# A nanobody against a BlaI/MecI/CopY family regulator

The binder covers a patch of strands, flanking loops and a helix end on a BlaI/MecI/CopY family transcriptional regulator from Actinomycetes. All structures and binding effects here are computed, not measured in a laboratory.

Target sequence: MFGLGERESAIMDVLWTAERPMKVREVLDSLEGRRLAYTTVMTILDNLHRKEWVQRAMGGLAYRYVPAFSREEAAARALRQVLQASGDPDGALLYFAESATDRESELLRAALGKKQRRS

Starting nanobody (VHH): QVQLVESGGGLVQAGGSLRLSCAASRRLPANWSVAWFRQAPGKEREFVAKIFLRYDLTTYGDSVKGRFTISRDKGKNTVYLQMDSLKPEDTAVYYCAAVDRPVSNLDESTFDYWGQGTQVTVSS

Computed backbone of the complex, before any changes:
């Protein structure tokens, strides 16, 4: 999901659900029945930090991790990457907009209206 | 397009305190990072502190850890650097910098928006 491996996605789901900074032990304890080693979770979190999927700060003697992006931001970034990789990003975007469902059109109009009122 | 303006620099005696401000020309979204850098005469620009706005998550350079605090005022588009226990080696031009994403790489090249800097001089 979003160019992440299965274990990486599971850890990001834990972080998004928690809505608070988490230590490696807390992330490990929150994984749904998975039997992962502490050092495996730590390594994945360190790799996610290098990939800038998470941010971290020292809290006491251990790092605490937060998602760098919300779920919605991660999805939007993935969509942009698909557009940029398409060979014709403008054409792909126009085609999507011209073929948008009624619901997609409503959401896009509402979002673009808010963007224009903000300066 | 964001403009950053630093203020609060000046002359202070060793052991003293000073608070720098970085005012942004508009509200910075939560996914942005703001940092302070400094450059002493004859030296390269050095990372001082960073704040990731979504969680007010802070990172500090080793030379300032425990003495400096980065913070922000959510209502005023302003990021602060509180500098305590100042030493003559803290003498530098201090720059505010920003980028429109979370970052783990703290090189100056990571940041796209820069202020013009404010001078801090710490006398012995």

Numbering runs sequentially along each chain, without an antibody scheme. Swaps always belong to the binder, and target residues are marked as such. Each candidate is built from, and compared with, the parent sequence, meaning the best design so far.

## CDR2 and CDR3 around the target's strands

Problem: In CDR2, F52 rests on target Q55 and A68. In CDR3, P102 touches those residues and target F69, while S104 hydrogen-bonds to target H49 and E52. What does F52→L / P102→V / S104→D do?

Solution: The candidate ranks far lower, and no reliable complex emerges. Aspartate may be repelled by target E52, though losing either ring could also matter.

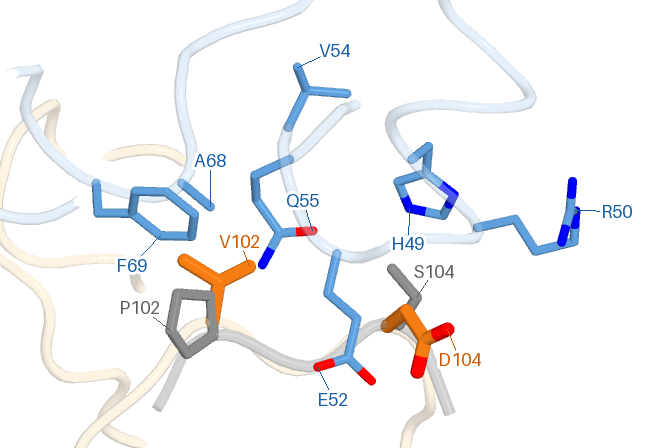
S104→D and P102→V near target H49, E52, Q55 and F69, with old side chains gray, new ones orange and target residues blue. Each close-up shows one of several predicted models, with close polar atoms joined by dashes; a bond that most other predictions lack is treated as absent in the text.

Problem: R54 in CDR2 forms a salt bridge with target E73 and hydrogen-bonds to the target A68 backbone. V103 in CDR3 bonds to target Q55 through its own backbone. How does R54→K / V103→I fare?

Solution: Predicted affinity decreases. Both swaps are chemically conservative, and with the binder's placement uncertain, the contacts offer no explanation.

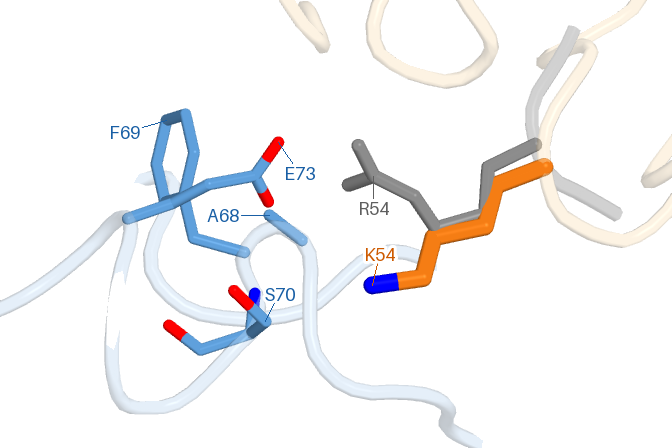
R54→K beside target A68, F69 and E73.

## CDR1 and the neighbouring loops

Problem: Neither A30 nor S33 in CDR1 makes steady contact with the target. What follows from A30→S / S33→N?

Solution: This candidate ranks far higher and becomes the parent sequence. S30 remains out of contact, but N33 hydrogen-bonds to target Q55, plausibly because its amide reaches farther than a serine hydroxyl. CDR2 adds packing: F52 on target V66, Y55 on target P67 and L57 on target P21. Meanwhile P102 leaves target Q55, and S104 loses its bonds to target H49. Neither swap is tested alone, so the credit is shared.

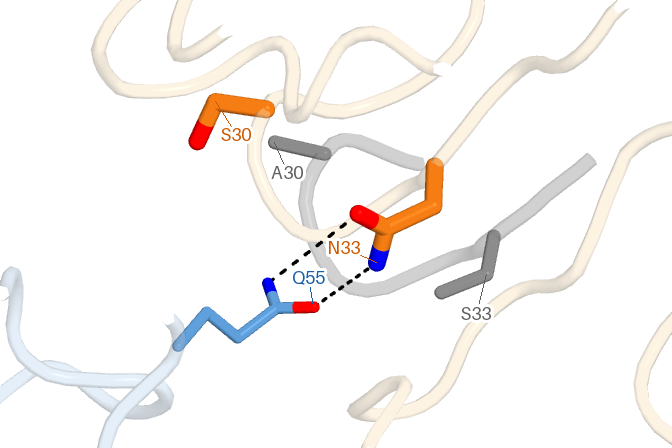
S33→N and A30→S, with target Q55.

Problem: L57 in CDR2 lies across target P21, Q55, R56, A57 and V66, while P102 touches target E52, A68 and F69. What is the effect of L57→Y / P102→I?

Solution: A much weaker binder is expected, with no dependable pose. Tyrosine may be too bulky for the space leucine fills, although the two swaps cannot be separated here.

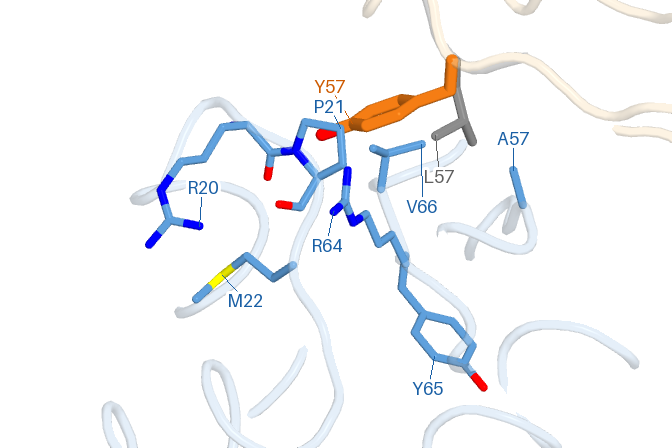
L57→Y laid onto the earlier design's pose, near target P21, A57, R64 and V66.

Problem: N31 in CDR1 grazes target E73, and F52 sits against target Q55, V66 and A68. Where does N31→E / F52→W rank?

Solution: It ranks far lower, and its position on the target is unresolved. Glutamate could bring a like charge toward target E73, and tryptophan could crowd the phenylalanine's site.

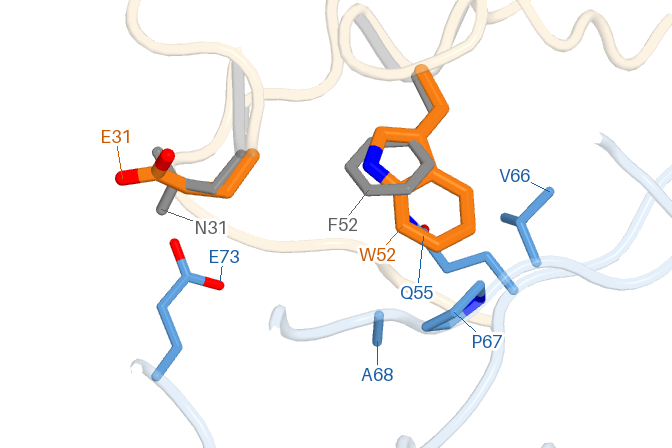
F52→W and N31→E laid onto the earlier design's pose, with target Q55, V66, A68 and E73.

Problem: N33 hydrogen-bonds to target Q55, and Y55 in CDR2 leans on target E19, V66 and P67. What happens with N33→I / Y55→T?

Solution: The candidate underperforms in silico. I33, whose side chain cannot hydrogen-bond, only brushes target Q55, and the short T55 retains just target V66. CDR3 shifts too: P102 and S104 leave target E52, while P102 packs against target Q55 and makes a backbone bond to it. R54 gains target F69, but these additions apparently do not offset the losses.

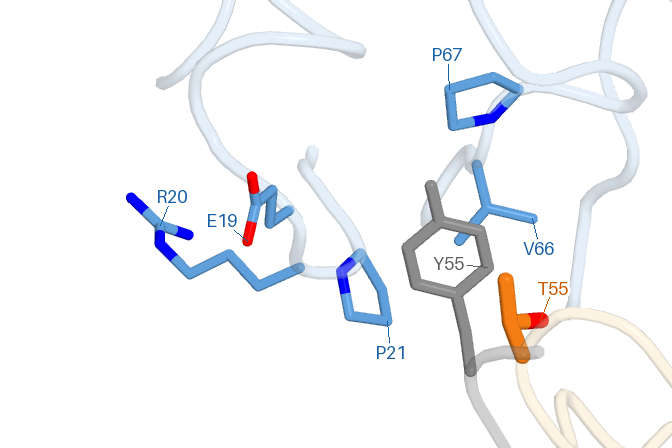
Y55→T beside target E19, V66 and P67.

Problem: F52 contacts target Q55, V66 and A68, while S104 touches and hydrogen-bonds to target E52. How does F52→L / S104→A compare?

Solution: Predicted affinity decreases sharply, and no trustworthy arrangement is found. Leucine offers less flat surface than phenylalanine and alanine lacks serine's hydroxyl, so either loss may contribute.

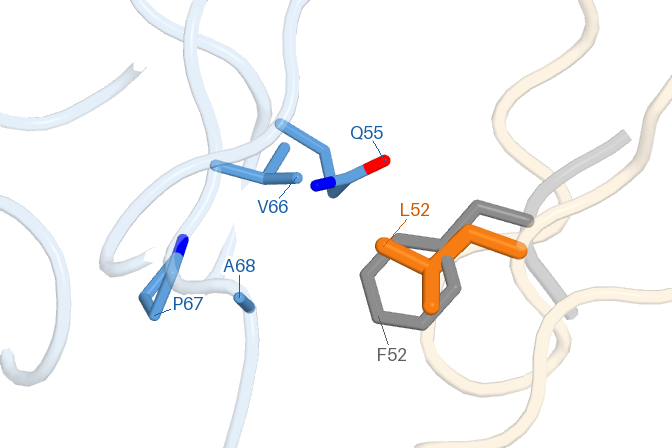
F52→L with target Q55, V66 and A68.

Problem: Y55 covers target E19, V66 and P67, and S104 has its hydrogen bond to target E52. What comes of Y55→F / S104→P?

Solution: The ranking is far lower, with the binding geometry in doubt. Each swap removes a hydroxyl, and proline also restricts the backbone, which may distort CDR3.

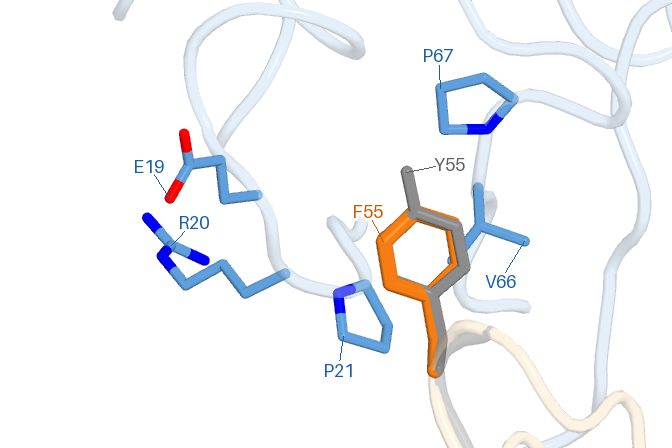
Y55→F laid onto the earlier design's pose, near target E19, V66 and P67.

## The helix end and the strand face

Problem: T59 in CDR2 only skims target R56 and A57, while S104 bonds to target E52, just past the helix. What does T59→E / S104→R bring?

Solution: Predicted affinity increases, making this the new parent sequence. E59 settles against target A57. R104 lies along target R50 and E52 and hydrogen-bonds to the target R50 backbone. A long, positive side chain plausibly suits a helix end with an acidic neighbour, though E59 may also contribute. The gain comes despite R54 losing its bond to the target A68 backbone.

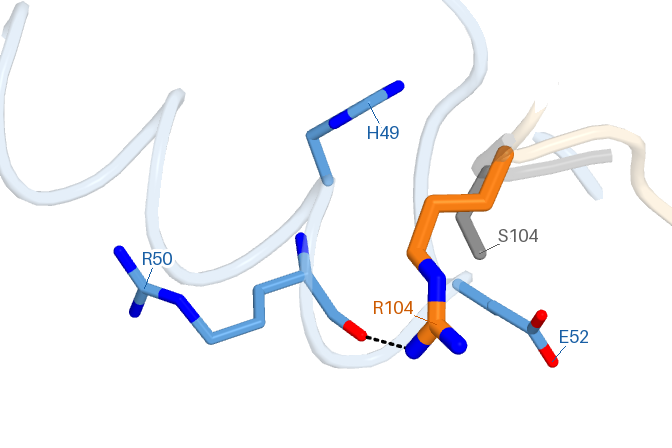
S104→R beside target H49, R50 and E52.

Problem: L57 spans target P21 and the strand face, P102 meets target A68 and F69, and R104 reaches target R50 and E52. How does L57→F / P102→Y / R104→G perform?

Solution: It underperforms badly in silico and yields no credible complex. The added aromatic rings may crowd the interface, while glycine gives up everything the arginine side chain offers.

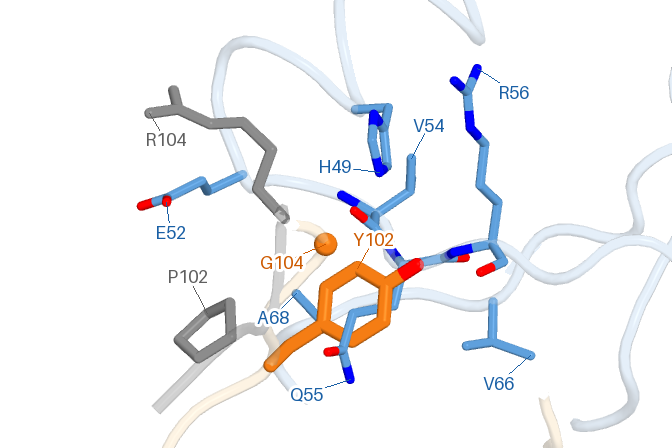
P102→Y and R104→G laid onto the earlier design's pose, near target H49, E52, Q55 and A68.

Problem: Along CDR2, L57 contacts target P21, Q55, R56, A57 and V66. T58 grazes target A57, and E59 rests on it. What results from L57→K / T58→D / E59→S?

Solution: The candidate is expected to be a far weaker binder, and its pose is unclear. Lysine would put a charge against the nonpolar target P21 and V66, one possible cost among these swaps.

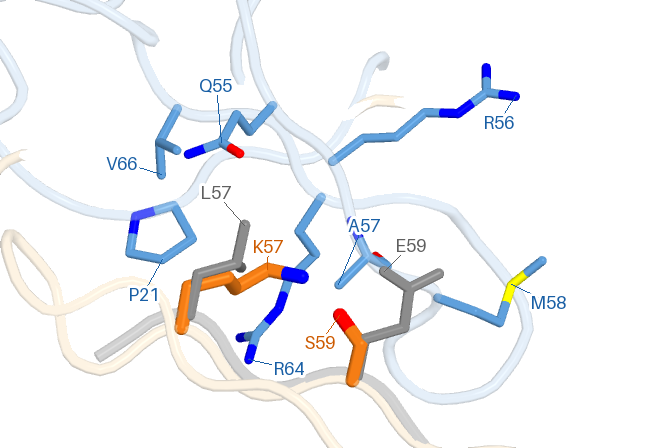
L57→K and E59→S laid onto the earlier design's pose, with target P21, A57, R64 and V66.

Problem: N33 bonds to target Q55, Y55 touches target E19, V66 and P67, and P102 touches target A68 and F69. What about N33→T / Y55→W / P102→D?

Solution: This combination ranks far lower, with no convincing placement. Threonine may fall short of target Q55, tryptophan may be too broad, and aspartate brings charge to a nonpolar contact.

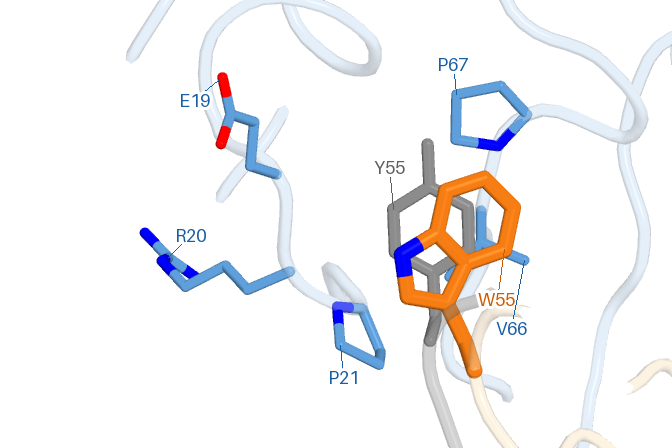
Y55→W beside target E19, V66 and P67.

Problem: E59 sits on target A57, while R104 lies on target R50 and E52 and bonds to the former's backbone. How does E59→L / R104→Y fare?

Solution: Predicted affinity decreases greatly, and the complex is poorly defined. Tyrosine lacks arginine's charge and flexibility, which may matter beside target E52, but leucine's share is unknown.

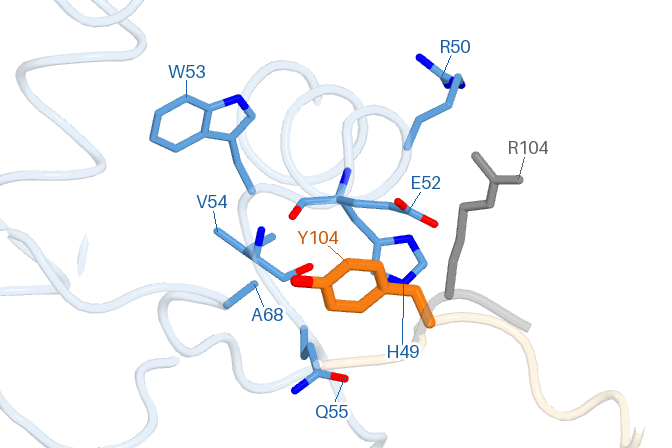
R104→Y laid onto the earlier design's pose, near target H49, R50 and E52.

Problem: In this parent sequence, F52 contacts target Q55 and V66, and R104 contacts target R50 and E52. What does F52→L / R104→E do?

Solution: It ranks far lower. L52 keeps target Q55 but loses target V66. E104 gives up the arginine's contacts and places a negative charge close to target E52. Repulsion and thinner packing probably outweigh a new contact between R54 and target F69.

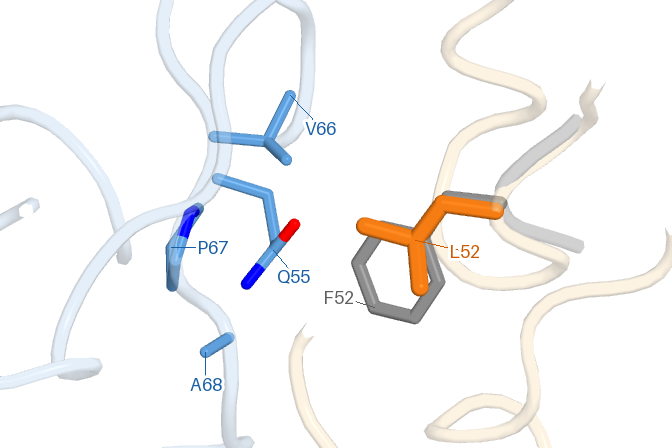
F52→L among target Q55, V66, P67 and A68.

## CDR2 along the target's proline-bearing surface

Problem: N31 lightly touches target E73. Y55 covers target E19, V66 and P67, and L57 stretches from target P21 across the strands. Where does N31→V / Y55→T / L57→N land?

Solution: A much weaker binder is expected, and no reliable pose appears. Smaller or more polar side chains at 55 and 57 probably cover the nonpolar patch around target V66 poorly.

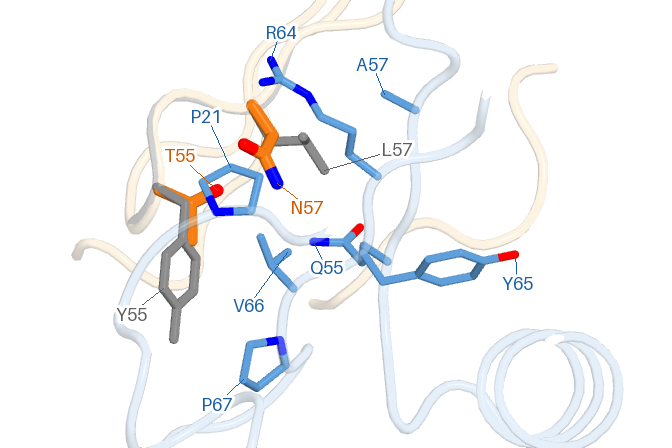
L57→N and Y55→T laid onto the earlier design's pose, with target P21, A57, V66 and P67.

Problem: P29 in CDR1 has no lasting target contact, R54 forms a salt bridge with target E73, and P102 rests on target A68 and F69. What follows from P29→S / R54→L / P102→I?

Solution: The candidate outperforms in silico and takes over as the parent sequence. S29 stays out of contact. L54 trades the salt bridge for nonpolar packing on target P67 and F69, and I102 lies against target E52 and Q55. Y55 gains a hydrogen bond to the target W16 backbone, L57 reaches target R64, and T58 bonds to that arginine through its own backbone. R104 loses its packing on target R50.

A closer CDR2 fit may explain the gain, but no single swap can claim it. P102→I also accompanies L57→Y in a much lower-ranking candidate, so either tyrosine is the problem there or isoleucine depends on its surroundings.

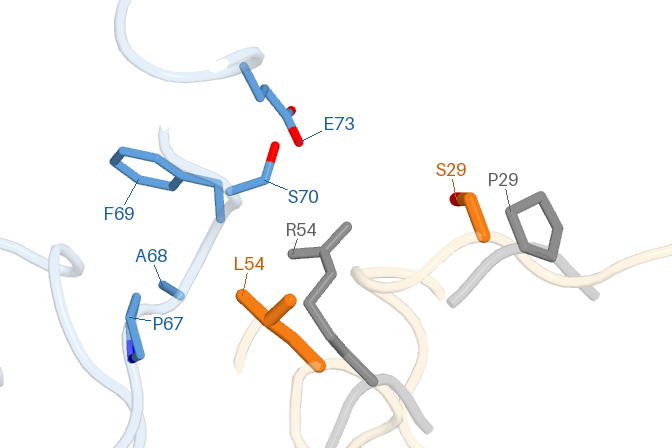
R54→L and P29→S, with target P67, F69 and E73.

Problem: L54 touches target P67 and F69. Y55 bonds to target W16 and covers target E19, R20, V66 and P67. L57 extends from target P21 across the strands to target R64. How does L54→Y / Y55→I / L57→M compare?

Solution: Predicted affinity decreases steeply. Y54 keeps leucine's partners and adds target S70, but I55 loses target P67 and the bond to target W16, and M57 loses target R64. The T58 bond to target R64 and the R104 packing on target E52 also disappear. Similar hydrophobicity seems insufficient without the matching shapes and tyrosine's hydroxyl at 55.

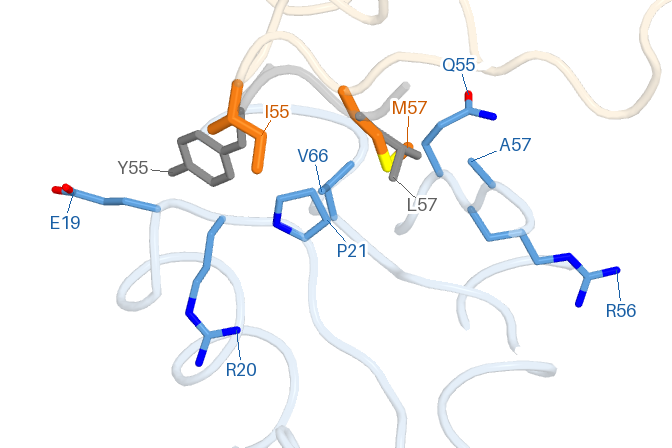
L57→M and Y55→I near target E19, P21, A57 and V66.

## The whole interface

The best design overall carries P29→S / A30→S / S33→N / R54→L / T59→E / P102→I / S104→R. It ranks far higher than the starting nanobody, although confidence in its modelled interface is only moderate.

Final sequence: QVQLVESGGGLVQAGGSLRLSCAASRRLSSNWNVAWFRQAPGKEREFVAKIFLLYDLTEYGDSVKGRFTISRDKGKNTVYLQMDSLKPEDTAVYYCAAVDRIVRNLDESTFDYWGQGTQVTVSS

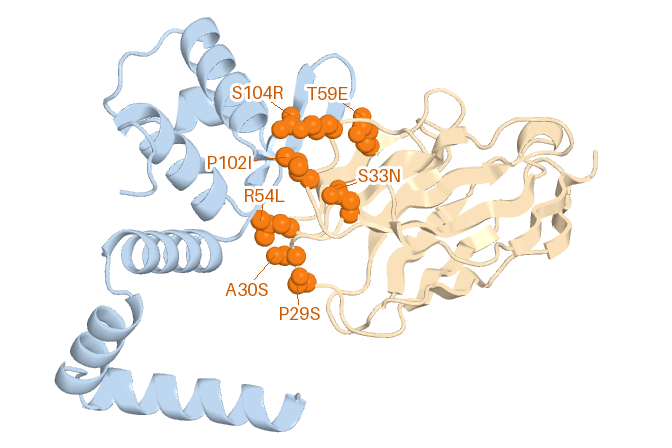
The final complex, with the target pale blue, the binder pale orange and side chains that differ from the start as orange spheres.

The predictions favor a shaped, largely nonpolar CDR2 surface over target P21, V66, P67 and F69. That means phenylalanine at binder position 52, leucine at 54 and 57, and tyrosine at 55, where it can both pack and hydrogen-bond. Every candidate that alters F52, Y55 or L57 ranks lower, though always with other swaps present. Alongside them, T58 makes a backbone bond to target R64 and E59 rests on target A57.

In CDR3, they favor I102 against target E52 and Q55, the V103 backbone bond to target Q55, and a long, positive side chain at 104. In the final model, R104 bonds to the target R50 backbone and forms a salt bridge with target E52. The CDR1 pair S30 and N33 is also worth keeping, although N33's bond to target Q55 is not among the final contacts.

The predictions argue against an acidic residue at binder position 104, a smaller or larger side chain at 52, loss of the tyrosine at 55, and aromatic, polar or charged replacements at 57.